Scientist: The target is a Cyanovirin-N domain-containing protein from Cordycipitaceae, and the sequence may be one domain of it: MYAPVVAAVTLLATGAVAQGLTYDTFDDRCKYLNVLGSGKKGQTAITAACLDDAGKRWQTTLNLNLCIGNDAGKLAWQDNGNFDQTCRPCTIGQLDNGPARNLGLKCNCLPAPNAVPKYTDLAVSPNNSDALGVKLVDGRFVCGSHQGDKVERN
The starting binder is a minibinder of 94 residues: SFLEILKELEKLSDEELEELIEDYEDFGVEDLSEEEFEIIMKIIMEVIKNGGGKAIDNEEDFVTFVNFIMESRGFKASPESIKRIVEALLKKVQ

The two are predicted to dock like this:
């Protein structure tokens, strides 16, 4: 049983991040959507390789704490919500009850101090109408007044 | 896989789980007090019995989650100690 687990750990030790599946999304303008920094307070971000308006592909990363909070154990769009103070760990994946290829942030969040943490998710792709929802603008993730970075790919 | 082992642990009765963990010394964590071990193990069992959340599909995230609960309840434990207990528990199921 542990031999496959040891092999996975060995892959992580070689510098590769084994985060399970990654996804293409944002109307097929982004590839390799994934979550970074899960389990590290203040660092939970999404990242992807996304097209700008001219068709060039950039790496964009957006700290989700800027736009997501924990509303009594439920993820919610919230300006500077700092959700990962009370939500850990988090992954990105298909939503259990959503349409096929709907992707969401999936976390375990504290509804109150000393409570049992509970599962919650929040749709990230496809586009949503919330003003604080993550959107793609010219190769860069944005949410509300916050912008992710835009880094050239090698 | 880690998830398959957690599902097997979830199926155990509270009595069966207690029998699995009654020999504290078998877990290789002599640097922890018995009280610290019992707290960590209680939280591990609480997570397992409550399904652990769908975001937890690997050992590293599980250890992070257990440590998160520890911190939120004012307890201190290192992720390394939690990991050793988790790995020992997984071996006992096999």
């Amino acid at each position: 049983m542990y031999a496959p687990v040891v092999a996975a750990v060995t892959l992580l030790a070689t510098g590769a991040v084994a985060q399970g599946l990654t996804y293409d999304t944002f109307d097929d303008r982004c590839k390799y959507l994934n979550v970074l920094g899960s389990g590290k307070k203040g660092q939970t971000a999404i990242t992807a390789a996304c097209l700008d308006d001219a068709g060039k592909r950039w790496q964009t990363t957006l700290n989700l704490n800027l736009c997501i909070g924990n509303d009594a154990g439920k993820l919610a769009w919230q300006d500077n919500g700092n959700f990962d103070q009370t939500c850990r760990p988090c992954t990105i994946g298909q939503l259990d009850n959503g349409p096929a290829r709907n992707l969401g942030l999936k976390c375990n969040c504290l509804p109150a101090p000393n409570a049992v943490p509970k599962y919650t998710d929040l749709a990230v792709s496809p586009n949503n109408s919330d003003a604080l929802g993550v959107k793609l603008v010219d190769g860069r993730f944005v949410c509300g007044s916050h912008q992710g970075d835009k880094v050239e790919r090698n | 896989s880690f998830l398959e082992i957690l599902k097997e642990l979830e199926k155990l009765s509270d009595e069966e789980l207690e029998e699995l963990i009654e020999d504290y010394e078998d877990f290789g964590v002599e640097d922890l007090s018995e009280e610290e071990f019992e707290i960590i193990m209680k939280i591990i069992m609480e997570v397992i019995k409550n399904g652990g959340g769908k975001a937890i599909d690997n050992e590293e995230d599980f250890v992070t989650f257990v440590n998160f609960i520890m911190e939120s309840r004012g307890f201190k434990a290192s992720p390394e100690s939690i990991k050793r207990i988790v790995e020992a528990l997984l071996k006992k199921v096999q």
Where on the target does the binder sit?

Colleague: Mostly on the target's T86 to T91 stretch, on K106, C107, N108 and L110, and on the loop from N114 to P117, with Y119 beside it. Q19, S38, G39, K41 and D96 fill in the edges. The structures here are computed, and so are the verdicts: "better" or "worse" reflects a predicted interface score, not a measured affinity.

Scientist: The first step is at I56, in a binder loop. Would I56S strengthen how the binder grips the target?

Colleague: No, the predicted grip weakens, so the baseline stays as it is. The contacts can't say why, because neither the starting design nor the variant settles into a trustworthy placement on the target. Serine is smaller and more polar than isoleucine, but any link to the outcome is a guess.

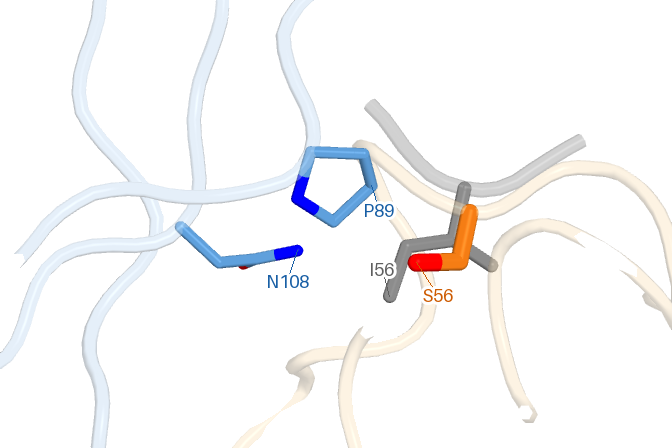
Close-up of I56S, with the old side chain in gray, the new one in orange and the target's P89 and N108 in blue. Here and below, any dashes link polar atoms that lie close in one sampled model; some don't hold up in repeat predictions, and the text doesn't count them.

Scientist: Next is F68, on the binder's fourth helix. Any binding benefit from F68V?

Colleague: None; it's a predicted liability, and the baseline keeps F68. Valine is smaller and lacks the aromatic ring, which may matter, but again neither version has a reliable placement to check that against.

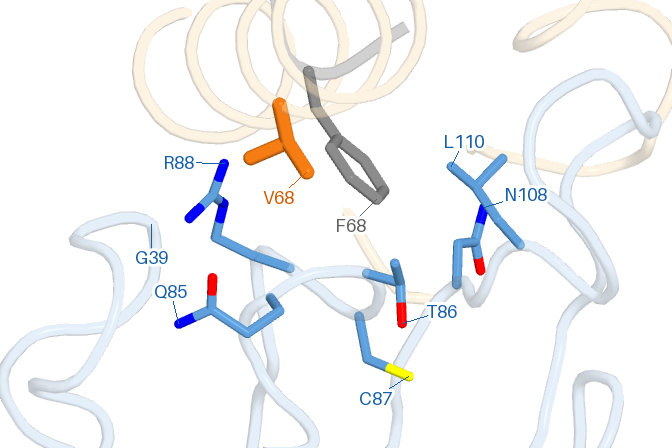
Close-up of F68V near the target's T86, C87, R88 and L110.

Scientist: Back in the loop, what's I56V likely to do to binding?

Colleague: Likely diminish it, by the predictions, so I56 remains. This swap is far milder than serine, since valine is still greasy and only a little smaller. With no dependable pose on either side, the contacts leave the result unexplained.

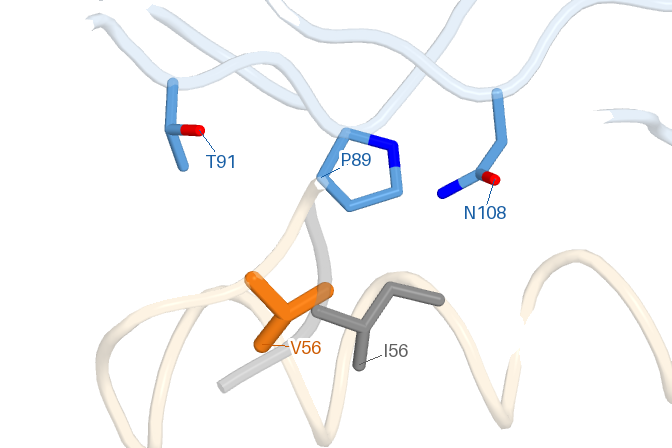
Close-up of I56V near the target's P89, T91 and N108.

Scientist: This step pairs D26E on helix 2 with T64V on helix 4. Relative to the running best, is the variant a tighter or a looser binder of the target?

Colleague: Tighter, by prediction, and both mutations go into the baseline. The binder now has a placement that can be read. V64 lightly touches the target's G39 and P89, while E26 has no lasting contact. Valine is more hydrophobic than threonine, which probably suits a proline neighbor, but the two mutations come together, so neither can be given the credit.

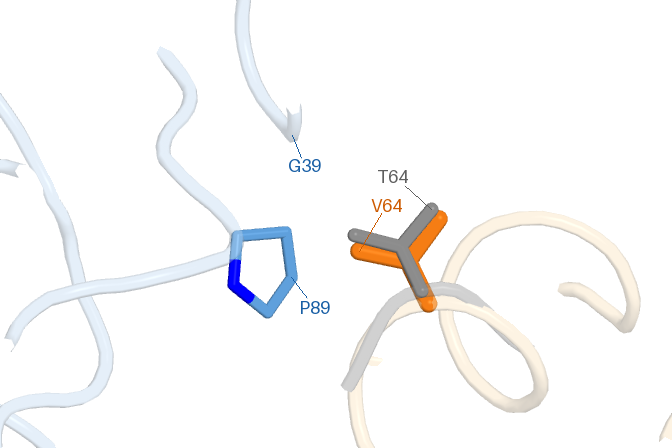
Close-up of T64V near the target's G39 and P89.

Scientist: With that baseline, would F68Q plus R73K, both on helix 4, strengthen the grip?

Colleague: No, the predicted grip is much weaker, and neither mutation is kept. In the baseline, F68 packs against the target's T86, C87, R88, L110 and P117, and R73 lightly touches N114, A115 and V116. The variant loses its reliable placement altogether. A likely reason is that glutamine puts a polar group where an aromatic ring was buried among those residues, though R73K could contribute too.

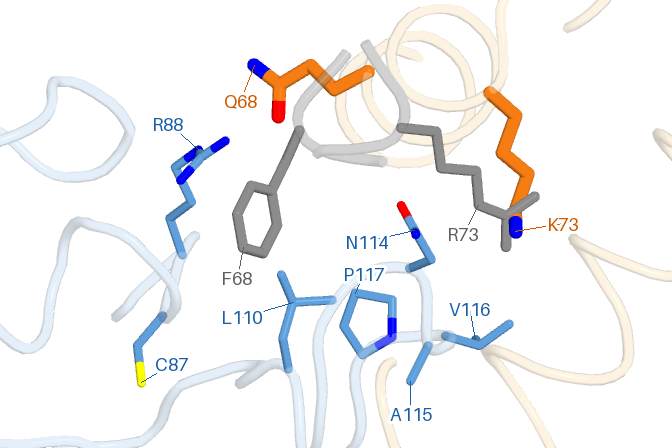
Close-up of F68Q and R73K near the target's R88, L110, N114 and P117.

Scientist: Any binding benefit from G53H, in the loop before helix 4?

Colleague: None; the model counts it as a liability, and G53 stays. The glycine lightly touches the target's N108, and with histidine the confident placement disappears. Glycine has no side chain, so a bulky ring may simply crowd this spot.

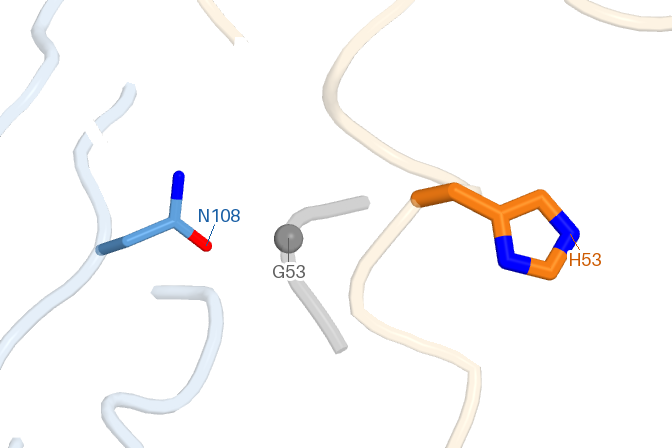
Close-up of G53H, laid onto the earlier design's pose, near the target's N108.

Scientist: What's the pair A55F and R73E likely to do to binding?

Colleague: Likely diminish it, according to the predictions, so the baseline is unchanged. A55 packs on the target's Y119 beforehand and R73 grazes N114, A115 and V116; afterwards no placement is reliable. Phenylalanine is much larger than alanine and R73E reverses a charge, so either could be responsible.

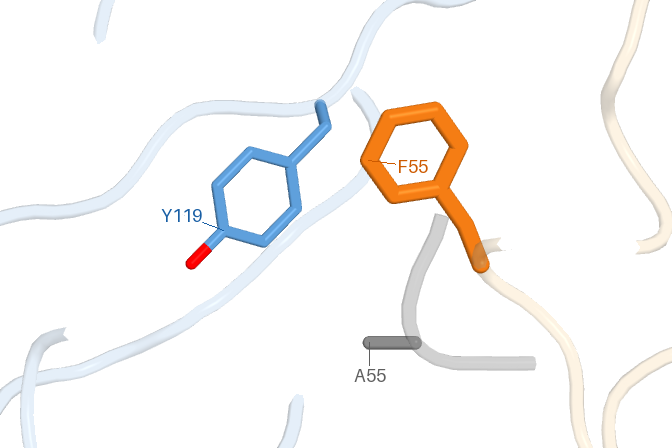
Close-up of A55F, laid onto the earlier design's pose, near the target's Y119.

Scientist: F68Y keeps the ring and adds a hydroxyl. Relative to the running best, is it tighter or looser?

Colleague: Looser, and by a wide predicted margin, so F68 stays. Phenylalanine's packing on T86, C87, R88, L110 and P117 gives way to a complex with no trustworthy placement. The hydroxyl is the only difference, so its added polarity or size is probably unwelcome in this pocket.

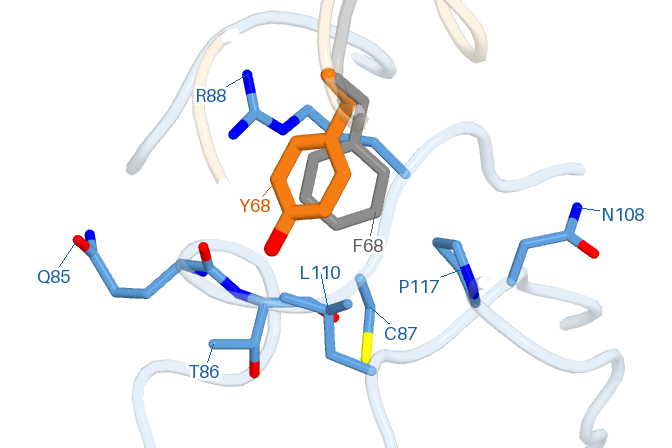
Close-up of F68Y, laid onto the earlier design's pose, near the target's T86, R88, L110 and P117.

Scientist: Now D57, in the loop. Would D57K strengthen how the binder grips the target?

Colleague: Yes, it's predicted to strengthen binding, and K57 joins the baseline. D57 has no lasting contact, whereas K57 packs on the target's T91 and its side chain hydrogen-bonds to the backbone of I92. Lysine's greater length probably lets it reach the target. Elsewhere, A55 gains K106 and C107 and V64 packs on G39, while E46 loses V116 and I56 loses P89.

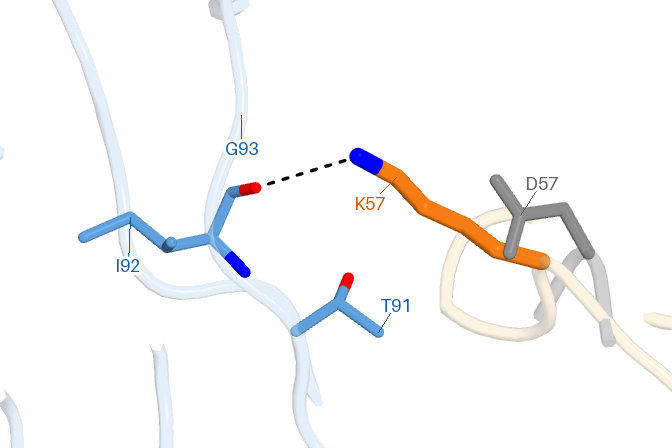
Close-up of D57K, with the old binder laid onto the new pose, near the target's T91 and I92.

Scientist: With K57 in place, F68Y comes up again. Any binding benefit now?

Colleague: None; it's still a predicted liability, though a less severe one than before, and F68 remains. This time the placement holds. Y68 hydrogen-bonds through its side chain to the backbone of T86 and still packs on T86, R88, L110 and P117, but it loses C87. A55 also loses K106, while K54 gains packing on D96. The new hydrogen bond apparently doesn't repay the cost of a more polar ring.

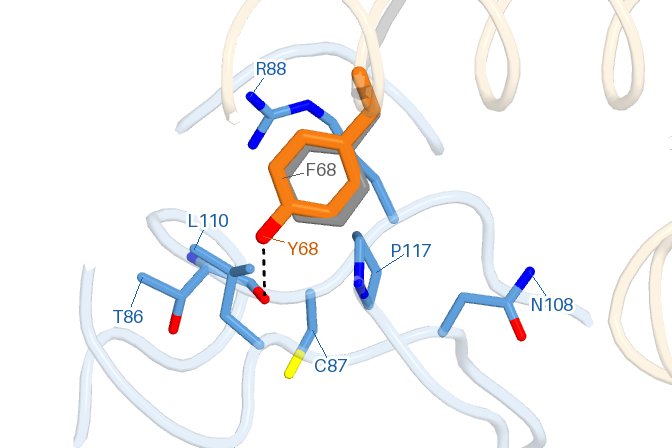
Close-up of F68Y near the target's T86, C87, R88 and P117.

Scientist: What's K54M, in the same loop as K57, likely to do to binding?

Colleague: Likely diminish it, in the model's view, so K54 stays. The lysine forms a salt bridge with the target's D96 and packs on Y119. Methionine keeps Y119, and its backbone hydrogen-bonds to N108, but it has no charge to offer D96. Losing that charge pairing is the likely reason.

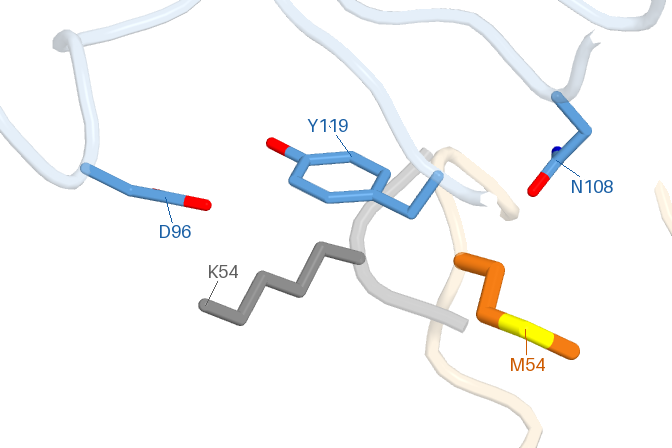
Close-up of K54M near the target's D96, N108 and Y119.

Scientist: D61 is near the start of helix 4. Relative to the running best, is the D61N variant tighter or looser?

Colleague: Tighter, by a large predicted margin, so N61 enters the baseline. Both side chains pack on the target's P89, and they are nearly the same size, so the useful change may be the loss of a negative charge beside a nonpolar proline. Contacts also move around: I43 and E46 gain V116 and V47 gains P117, while V64 loses R88 and F65 loses N108 and P117.

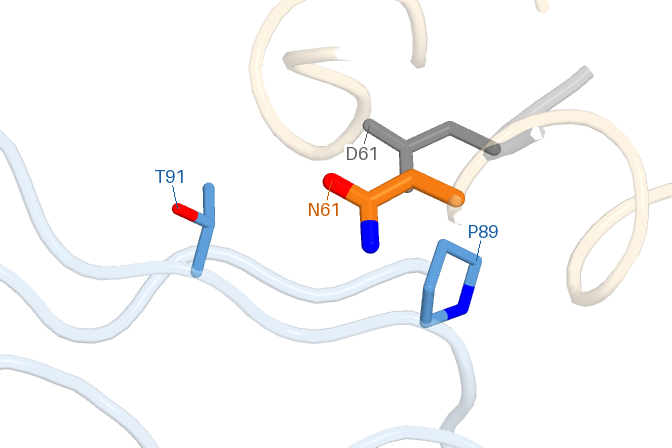
Close-up of D61N near the target's P89 and T91.

Scientist: Would S72Q on helix 4, together with P79K on helix 5, strengthen the grip?

Colleague: No, predicted binding stays roughly where it was, and the baseline is kept. Residue 72 packs on the target's L110 either way, and residue 79 has no lasting contact in either version. F65 gains N108 while E71 loses its salt bridge with K41, which may roughly cancel out.

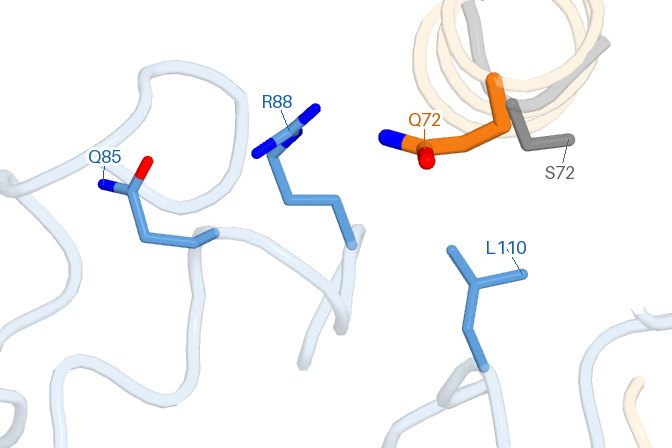
Close-up of S72Q near the target's R88 and L110.

Scientist: Any binding benefit from E60A, also on helix 4?

Colleague: No predicted benefit and no harm, so E60 stays by default. Neither side chain has a steady contact with the target, which fits the flat result. The one change is that A55 gains a backbone hydrogen bond to T91.

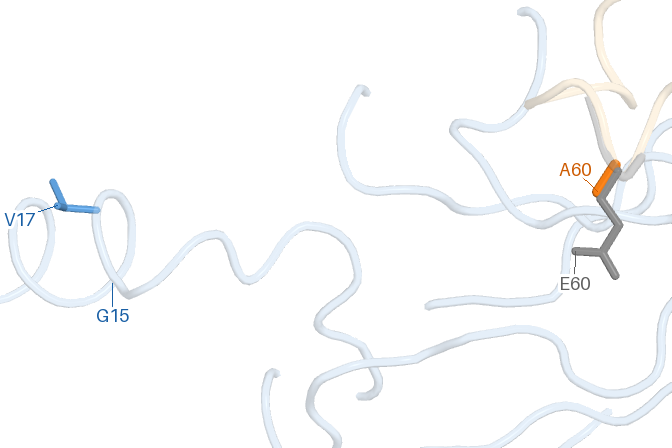
Close-up of E60A, with the target's G15 and V17 drawn.

Scientist: Position 72 again: what's S72N likely to do to binding?

Colleague: Likely nothing, the predictions say, and S72 is retained. N72 keeps L110, adds packing on N114, and its side chain hydrogen-bonds to the backbone of N114 and A115. F65 gains N108 too, but E71 loses its salt bridge with K41, and that loss may offset the gains.

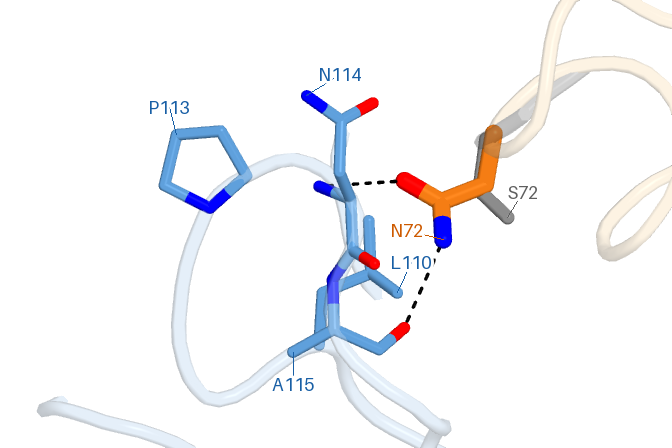
Close-up of S72N near the target's L110, N114 and A115.

Scientist: This step joins N58K in the loop to F65M on helix 4. Is the variant tighter or looser than the baseline?

Colleague: Looser, and the predicted drop is large, so neither is adopted. N58 only grazes the target's Q19, and K58 has no steady contact. M65 keeps P89 and adds N108 and P117, yet the whole binder shifts: I43 loses V116, V47 loses P117, and G52 loses its backbone hydrogen bond to N108. N50, A55 and I56 pick up V116, Y119 and P89 instead. The lost contacts probably outweigh the new ones, but which mutation causes the shift isn't clear.

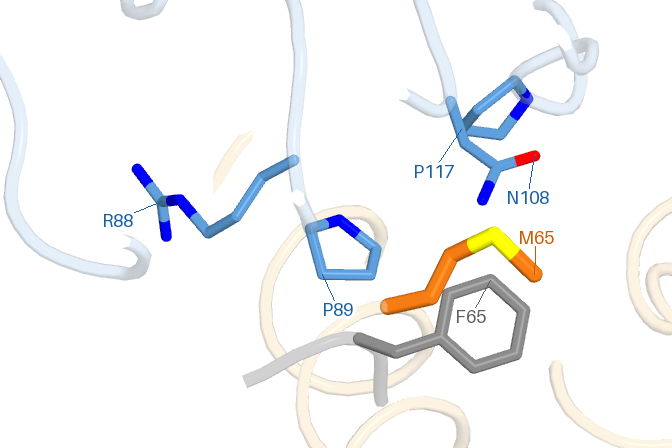
Close-up of F65M near the target's R88, P89, N108 and P117.

Scientist: Would A55F with F68N strengthen how the binder grips the target?

Colleague: No, the predicted grip is far weaker, and the baseline keeps both original residues. A55 packs on the target's K106 and C107, and F68 fills its usual place among T86, C87, R88, L110 and P117. With both changed, no reliable placement remains. Swapping an aromatic ring for a small polar group is a likely cause, but the bulk at 55 can't be ruled out.

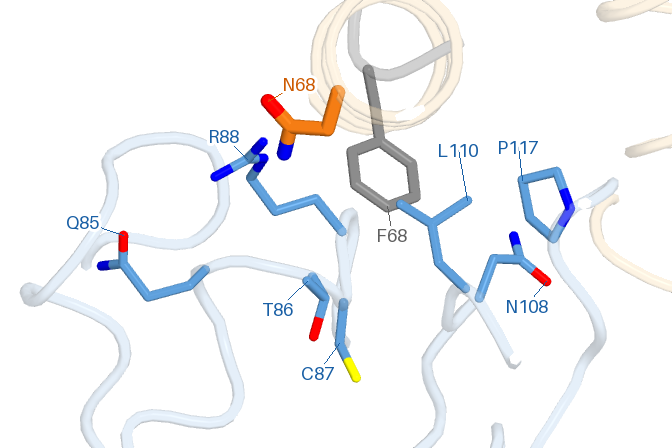
Close-up of F68N, laid onto the earlier design's pose, near the target's T86, R88, L110 and P117.

Scientist: And E46, on helix 3: any binding benefit from E46Q?

Colleague: None; it's a predicted liability, so E46 stays. E46 packs on the target's V116, and Q46 has no steady contact; I43 loses V116 as well. The two side chains are close in size, so the lost charge is the main difference, but the contacts don't show why it matters.

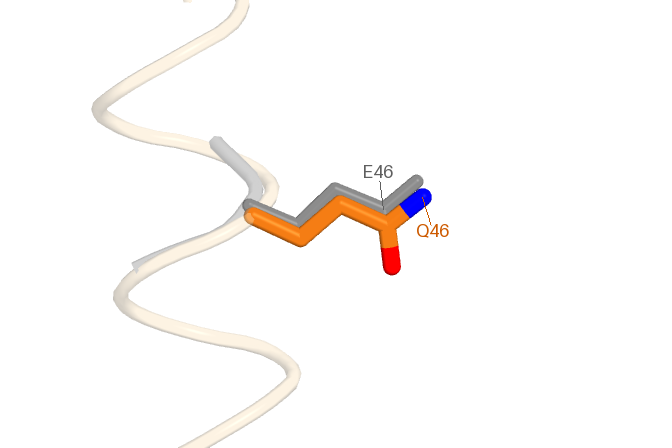
Close-up of E46Q, with the old binder laid onto the new pose and no target residue near enough to be drawn.

Scientist: So where does the baseline end up?

Colleague: It is the starting design plus D26E, T64V, D57K and D61N, and it's predicted to be far better than the start: SFLEILKELEKLSDEELEELIEDYEEFGVEDLSEEEFEIIMKIIMEVIKNGGGKAIKNEENFVVFVNFIMESRGFKASPESIKRIVEALLKKVQ

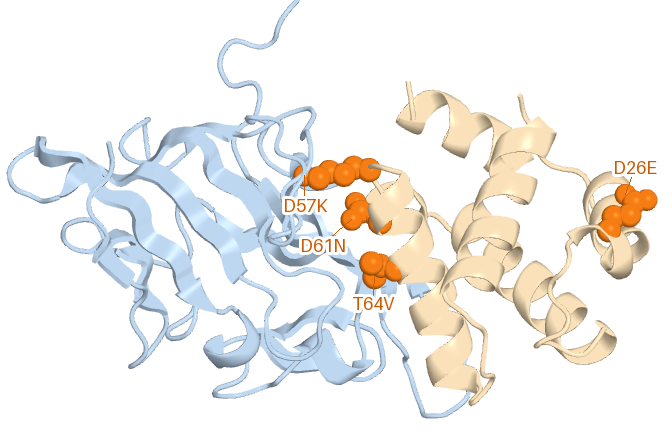
The whole final complex, with the target in pale blue, the binder in pale orange and the side chains that differ from the start as orange spheres.

Scientist: What does this target want from a binder, then?

Colleague: The predictions favor a phenylalanine at 68, set among the target's T86, C87, R88, L110 and P117. Valine and tyrosine each do worse there on their own, and glutamine and asparagine do worse alongside other mutations, so being hydrophobic or aromatic isn't enough by itself.

The loop seems to want lysines at 54 and 57, one pairing with D96 and the other reaching T91. It also favors glycine at 53, isoleucine at 56 and probably a small residue at 55, though A55F is only seen with a partner mutation.

Facing P89, an uncharged N61 beats an aspartate. V64 fits there too, though it arrives together with D26E. F65 and R73 look worth keeping, but their changes are also never tested alone. On helix 3, E46 is favored near V116.

Positions 60 and 72 look tolerant, so they offer room for change but little expected gain. The things to avoid are polar replacements at 68, bulk at 53 and probably 55, and giving up the positive charge at 54.